The binder covers a patch of a Paenibacillaceae thioesterase where strands meet several loops. The strands present a mix of hydrophobic and charged side chains, while the loops add a tryptophan, prolines and a scattering of positive charges. All the structures and binding effects described here come from computation, and none has been measured.

The target sequence is: MTQEEKQTQLRWYGAPLRVRYQESDQMGVVYHANYLNWFEIGRTEMIRQAGFNYRSMEDRGVLLPVIEINAKYASPARYDDLVTIYTAITDFSRLRLNYTYEVRRVTDEEHQNNVGKVWTEADTLPGELLVTGSTRHVWLNTDWKPVRLDQALPELYTALRSAFTGGEGQKS

The starting design, a 65-residue minibinder, is: SPNMIEPLPAEIKSNPEVRRRYLESYLRVLKAIEEAEEEGDISKEDAEELARDIKELLRKYFGLF

Here is the predicted structure of the unmutated complex.
């Protein structure tokens, strides 16, 4: 692997879920739009693991709208599958946040073992790859003007920076 | 959801009303970046970085810039 560009070590956070009937068509195949909702579940859970949630960010006047989303659908998820939404930050600053995602079908054992784990690039993510994706976001206030996260919500900025870099005390 | 822009790239290509709403949203954000720089709320360097991101999207989906 040539390293002409900066190499980042991804840290993956898992959000396990079971595919619901309402998420699938008559043949039990998950509608593509639901994977976008699963990406939201993944990043929301990652922020919660950092000690925050969307309600507290919104109460502080900080929004994180999606400005771009991409997805590649390799294999379908089906009704009643166990899946894990693996989410990693690929770019982070006081002004923006970008994520990458892998949706994988997992076994019952993998599902139970994934709780609370953080995966590094050296690890193979458990499960069968179904979907990959990415989202790009900017930090805005409720008037849709840019905000610096390090000023608007400094404790969240510190927590996300630690989650992105694998900083000191990440292991609590 | 507190997300203000719906991320539906396929509908951007095929639905004129959705396409217009995304165009308007990107232009609104680009103008807000310029205003935030002028007001000193963000640095010139930060404003240029964010504007580049939004202009890339405008170029990609609308052929602008």
């Amino acid at each position: 692997m040539t390293q002409e560009e900066k190499q980042t070590q991804l840290r993956w956070y898992g959000a396990p879920l079971r595919v619901r009937y309402q998420e699938s068509d008559q043949m039990g195949v998950v509608y593509h739009a639901n994977y976008l909702n699963w990406f939201e579940i993944g990043r929301t859970e990652m922020i919660r693991q950092a000690g925050f949630n969307y309600r507290s960010m919104e109460d502080r006047g900080v929004l994180l709208p999606v400005i771009e989303i991409n997805a590649k659908y390799a294999s379908p998820a089906r009704y009643d599958d166990l899946v894990t939404i693996y989410t990693a930050i690929t770019d982070f600053s006081r002004l923006r946040l970008n994520y990458t995602y892998e949706v994988r079908r997992v076994t019952d054992e993998e599902h139970q073992n994934n709780v609370g784990k953080v995966w590094t690039e050296a690890d193979t993510l458990p499960g069968e790859l179904l979907v990959t994706g990415s989202t790009r976001h900017v930090w805005l206030n409720t008037d849709w003007k840019p905000v610096r996260l390090d000023q608007a919500l400094p404790e969240l900025y510190t927590a996300l920076r630690s989650a992105f870099t694998g900083g000191e005390g990440q292991k609590s | 959801s507190p997300n203000m822009i719906e991320p539906l790239p396929a509908e951007i290509k095929s639905n004129p009303e959705v396409r217009r709403r995304y165009l308007e949203s990107y232009l609104r954000v680009l103008k807000a970046i310029e205003e935030a720089e002028e007001e000193g709320d963000i640095s010139k360097e930060d404003a240029e970085e964010l504007a580049r991101d939004i202009k890339e999207l405008l170029r990609k989906y609308f052929g602008l810039f």

At the start, the binder's second helix lies against the target loop holding W144, K145 and P146. Its third helix runs past target R94, L95 and R96 toward I67 and E68. Each candidate is made from the best design so far, called the parent, and compared with it.

What does K60L do in the binder's third helix? Result: the candidate scores below the parent. K60 forms a salt bridge with target E68, which leucine cannot do. The prediction settles on no reliable pose for L60, however, so the cause of the drop is uncertain.

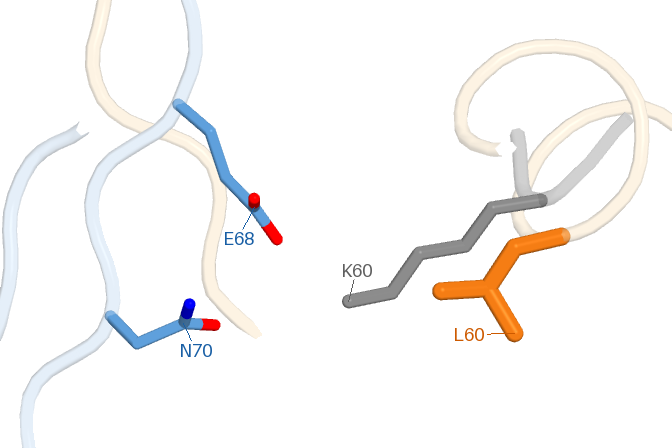
The K60L edit near target E68 and N70, with the old side chain in gray, the new one in orange and target residues in blue. Here and below, any dashes link polar atoms that lie close in one sampled model; some don't hold up in repeat predictions, and the text doesn't count them.

How do E6A and P7M fare together in the binder's N-terminal loop? Result: the pair scores above the parent and is carried forward. Neither original residue keeps a steady contact with the target. Now A6 rests against target V66 and E68, M7 grazes target I69, and binder M4 picks up target V66. Removing a negative charge near E68 may help the loop settle, though neither edit can be credited alone.

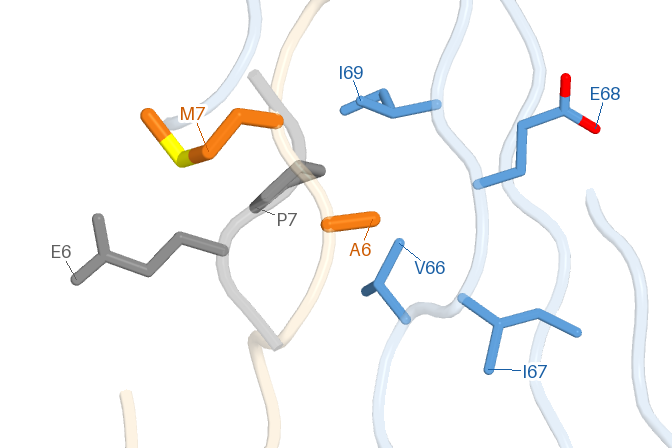
E6A and P7M beside target V66, I67, E68 and I69.

What happens with D41L, in the loop between the second and third helices? Result: it scores far above the parent and takes its place. The aspartate has no lasting partner, whereas leucine lies against target K145. Binder E39 also reaches K145, and binder I42 and L50 gain target V147 and V138 respectively, although M4 lets go of target V66. Lysine has a long hydrocarbon stem beneath its charge, and covering that stem may help seat the whole region.

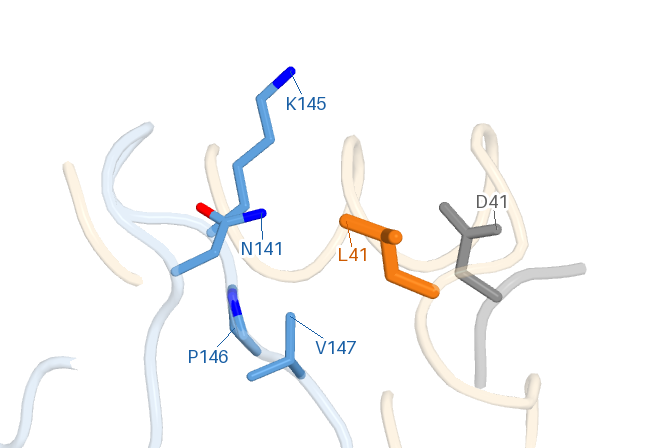
D41L with target N141, K145, P146 and V147.

What is the effect of L57A, in the third helix? Result: this candidate scores far below the parent. L57 fits against target I67 and E68, while alanine only brushes E68. Binder I33 also loses target P146, though binder Y61 gains a hydrogen bond to target N70. A methyl group is probably too short to cover this stretch of strand.

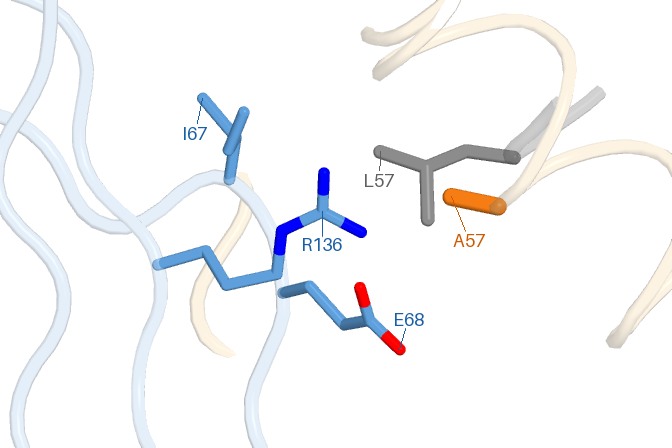
L57A facing target I67, E68 and R136.

And L57E, at the same position? Result: it also scores far below the parent. Glutamate reaches target E68 but loses I67, and it brings like charges close together. Binder L8, R28 and I33 come away from target L36, W144 and P146 respectively. Taken with the alanine variant, this suggests that the site needs both reach and a nonpolar surface.

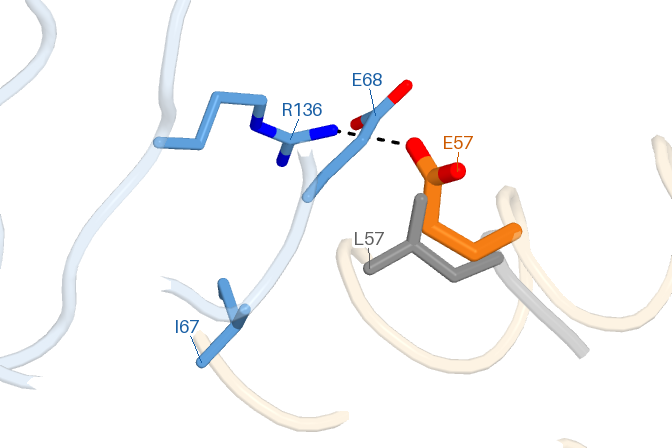
L57E alongside target I67, E68 and R136.

What comes of pairing A6V in the N-terminal loop with Y61E in the third helix? Result: the combination scores far below the parent. A6, which in this parent only skims target L36, gives way to a valine resting on target V66 and I69. Y61 both hydrogen-bonds to target E68 and leans on it, while E61 holds no contact. Binder L57 loses target I67, and binder R28 and I33 leave target W144 and P146. Placing an acid near E68 is a plausible cause, but the edits are not tested separately.

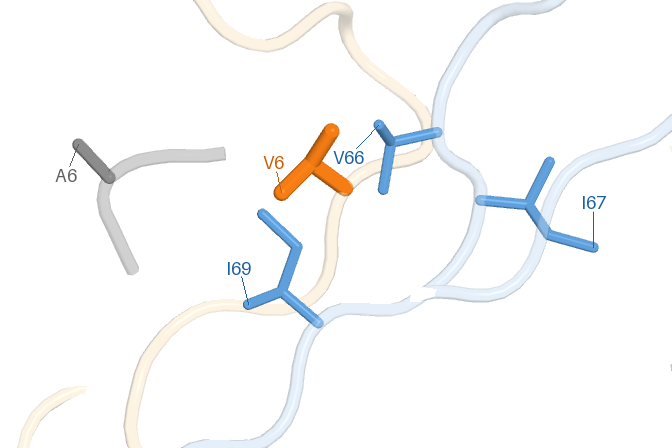
A6V near target V66, I67 and I69, with the old binder laid onto the new pose.

How does V29L fare in the second helix? Result: the candidate scores above the parent, and the edit is kept. Valine makes glancing contact with target W144, and leucine makes similarly light contact with target I67 and L140. The longer side chain may fill this hydrophobic space better, though such faint contacts explain little.

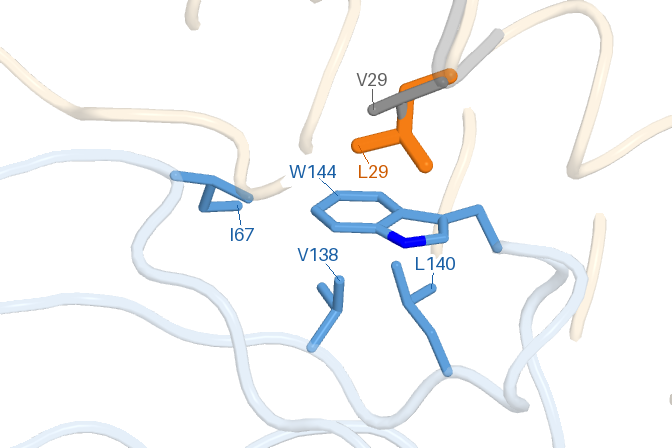
V29L among target I67, V138, L140 and W144.

What about L8E in the N-terminal loop together with Y61V in the third helix? Result: the pair scores below the parent. Position 8 trades packing on target L36 for packing and a hydrogen bond with target Y73. V61 keeps none of the tyrosine's hold on target E68. Binder D53 switches its salt bridge from target R96 to R136, while binder P9 and E49 lose their packing on target N70 and R96. Losing the tyrosine may matter, but either edit could be responsible.

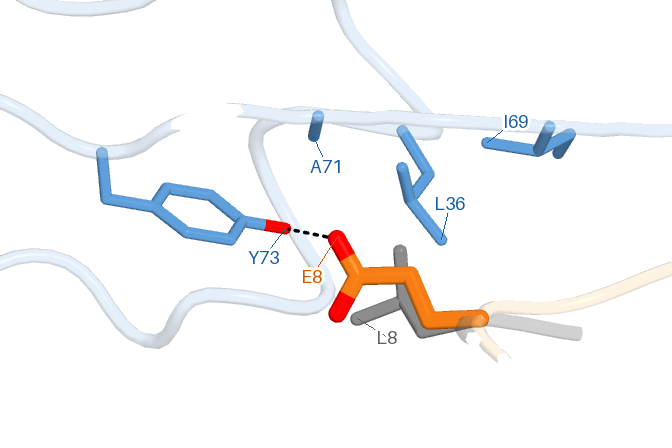
L8E with target L36, I69, A71 and Y73.

What does I42A do in the loop between the helices? Result: it scores below the parent. Isoleucine sits against target P146 and V147, and alanine holds on to neither. Binder E39 and L41 also lose their packing on target K145, which suggests that the larger hydrophobic side chain anchors its neighbours too.

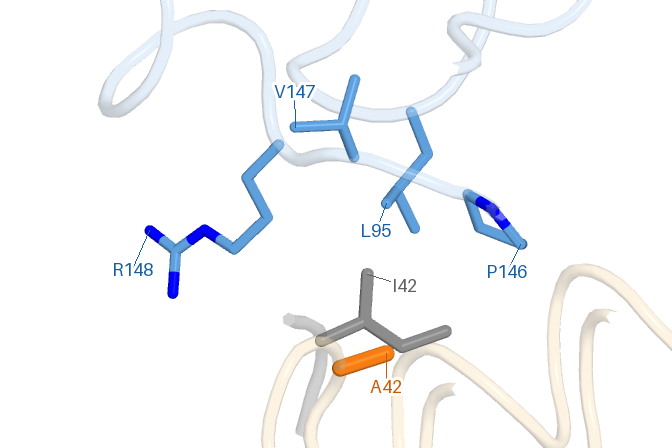
I42A next to target L95, P146, V147 and R148.

How does A36S, in the second helix, compare? Result: it scores about level with the parent, so alanine stays. Serine keeps alanine's packing on target P146 and adds a hydrogen bond to that residue's backbone. Binder L41 shifts from target K145 to V147, and binder A32 loses K145. The new bond may only repay the cost of taking a hydroxyl out of water.

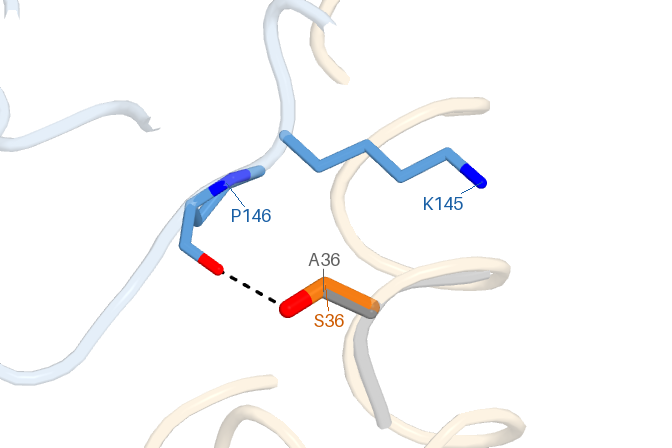
A36S beside target K145 and P146.

What follows from D53P, in the third helix? Result: the candidate scores far below the parent. The aspartate's salt bridge with target R96 is replaced by a faint touch on target R136. Binder I42 and E49 also stop packing on target V147 and R96. Proline lacks the backbone hydrogen that a helix relies on, so distortion of the helix is a likely cause.

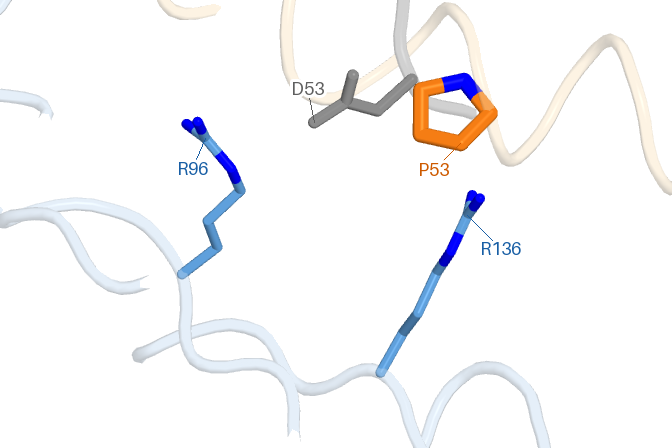
D53P near target R96 and R136.

What if the third helix takes both E49Q and L57Q? Result: together they score far below the parent. Q49 still lies against target R96 but gives up the salt bridge. Q57 touches target E68 and hydrogen-bonds to it, yet loses I67. Binder E56 also loses its salt bridge with target R136, and Y61 its packing on E68. The edits are not separated here, but the outcome fits the other replacements of L57, which also lose I67.

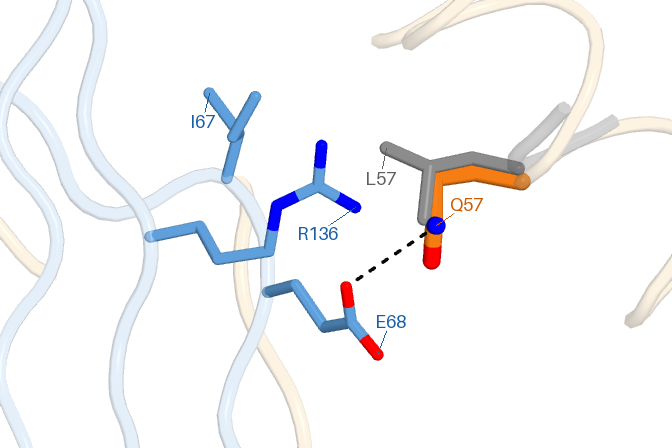
L57Q facing target I67, E68 and R136.

How does D46E fare, early in the third helix? Result: it scores about the same as the parent and is not kept. Aspartate already pairs with target R94 and rests on L95. Glutamate retains both and extends to target R148, with packing and a salt bridge. That added contact brings no clear gain, perhaps because a longer, more flexible side chain costs more to hold still.

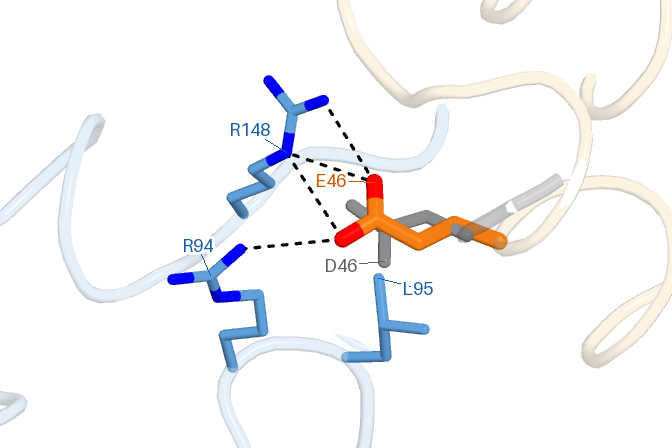
D46E with target R94, L95 and R148.

What is the effect of Y26L, in the second helix? Result: this candidate scores above the parent and replaces it. Tyrosine forms a hydrogen bond to the backbone of target I67, while leucine has no stable target contact. Binder A6 gains packing on I67, and binder P9 loses target N70. The contacts do not readily explain the improvement, although removing the ring might give the N-terminal loop more room.

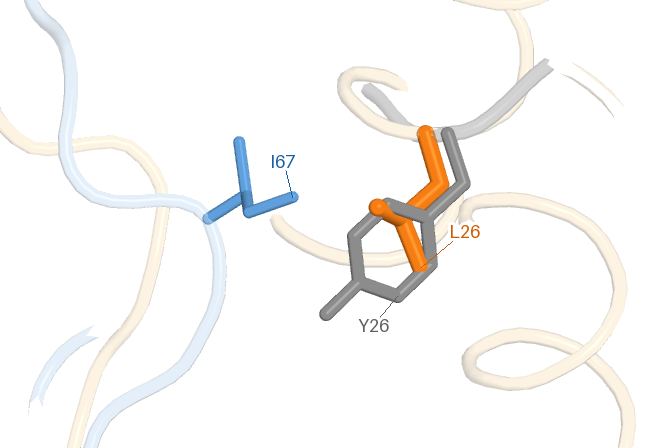
Y26L near target I67.

What does A36M do in the second helix? Result: it scores below the parent. Methionine meets target P146 as alanine does, but binder E39 and L41 both come off target K145, and the E39 salt bridge goes too. Elsewhere, binder D53 gains a salt bridge with target R136. Since serine is tolerated here, the likely problem is bulk pushing the neighbouring residues away.

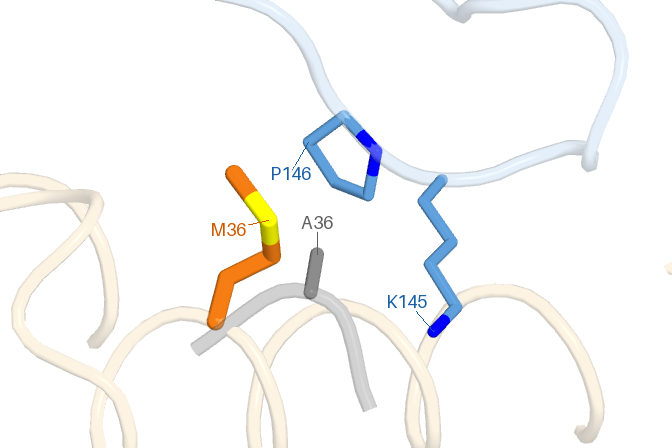
A36M against target K145 and P146.

How does E49H compare, in the third helix? Result: the candidate and the parent score about equally, and glutamate stays. E49 packs against target R96 and forms a salt bridge with it, whereas histidine makes no persistent contact. This charge pair appears dispensable, possibly because binder D53 also pairs with R96.

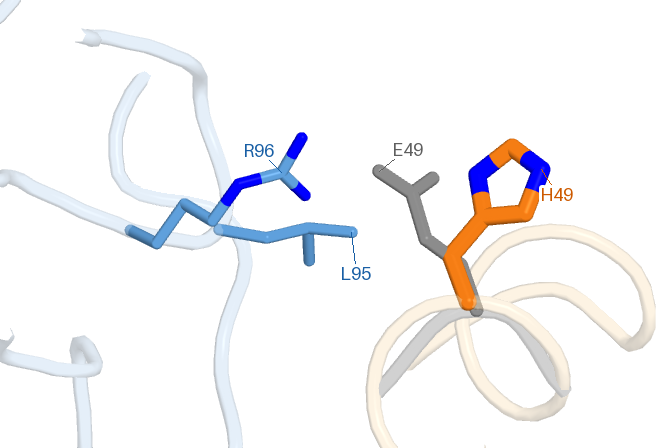
E49H beside target L95 and R96.

What does D46E do now that the parent carries Y26L? Result: it again scores level with the parent and is left out. As before, glutamate keeps the aspartate's contacts with target R94 and L95 and adds R148. Either acid seems to suit this positively charged site.

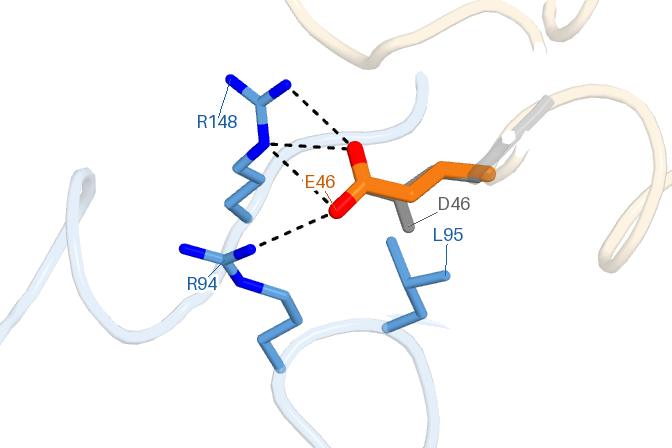
D46E shown with target R94, L95 and R148.

How does A32M fare in the second helix? Result: it scores much the same as the parent, so alanine remains. Alanine rests on target K145, and methionine keeps that contact while also reaching target W144. There seems to be room here for a longer hydrophobic side chain, but the extra coverage brings no evident benefit.

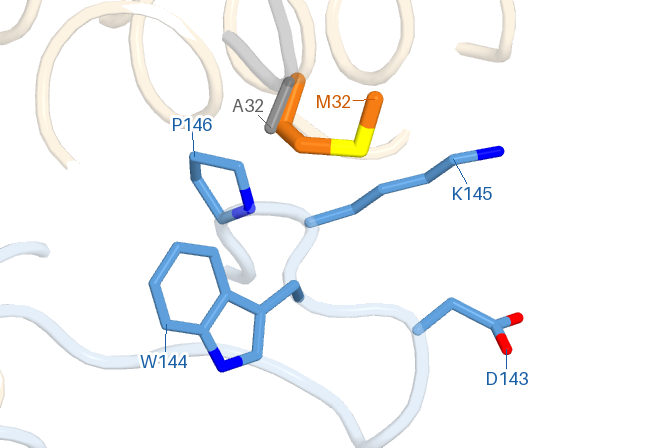
A32M beside target D143, W144, K145 and P146.

What happens when D53I and K60D are combined in the third helix? Result: the pair scores on a par with the parent and is not carried forward. Position 53 exchanges its salt bridge with target R96 for light contact with target I67, R96 and R136. Position 60 loses its salt bridge with target E68 and finds no other partner. Both bridges may be expendable in this parent, or one edit may offset the other.

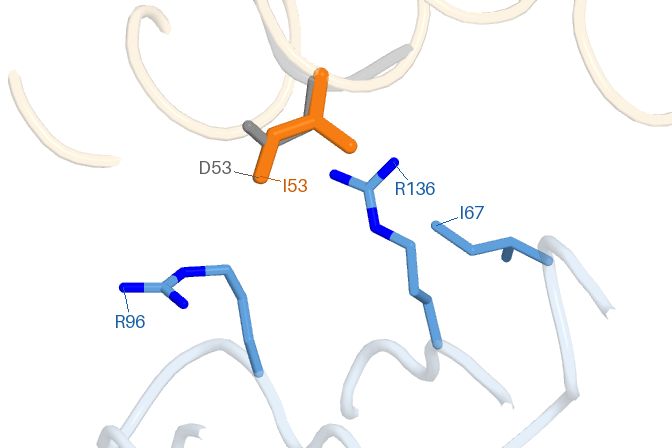
D53I near target I67, R96 and R136.

The best design overall carries E6A, P7M, Y26L, V29L and D41L. It scores far above the start, and its interface is predicted with confidence.

Its sequence is: SPNMIAMLPAEIKSNPEVRRRYLESLLRLLKAIEEAEEEGLISKEDAEELARDIKELLRKYFGLF

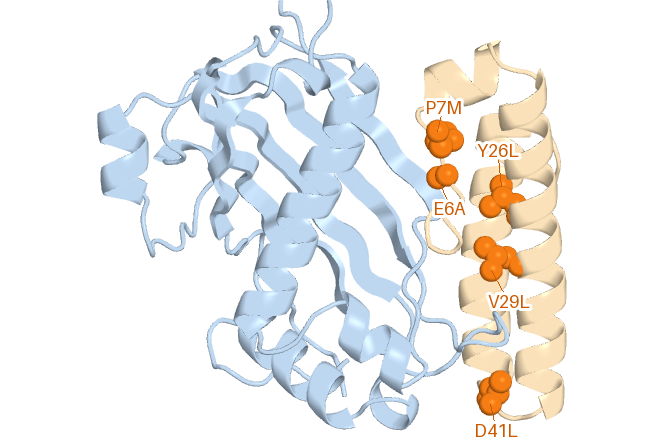
The whole final complex, with the target in pale blue, the binder in pale orange and the side chains that differ from the start as orange spheres.

What does this target want from a binder? The predictions favor sizeable hydrophobic side chains at two sites: binder L57 against target I67 and E68, and binder L41 and I42 against the target loop from K145 to V147. In the second helix, they prefer leucine at positions 26 and 29 and a small residue at 36. The favored N-terminal loop carries A6 and M7 and lies along target V66 to I69, making backbone hydrogen bonds with V66.

Around these sites, the predictions support an acid at binder position 46, beside target R94, and keeping binder K60 and Y61 next to target E68. The evidence for K60 is mixed, and Y61 is only ever changed alongside another residue. Extra polar contacts do not reliably improve predicted binding. The changes to avoid are a small or polar residue at 57, aspartate at 41, a shortened side chain at 42, bulk at 36, proline at 53 and probably an acid at 61.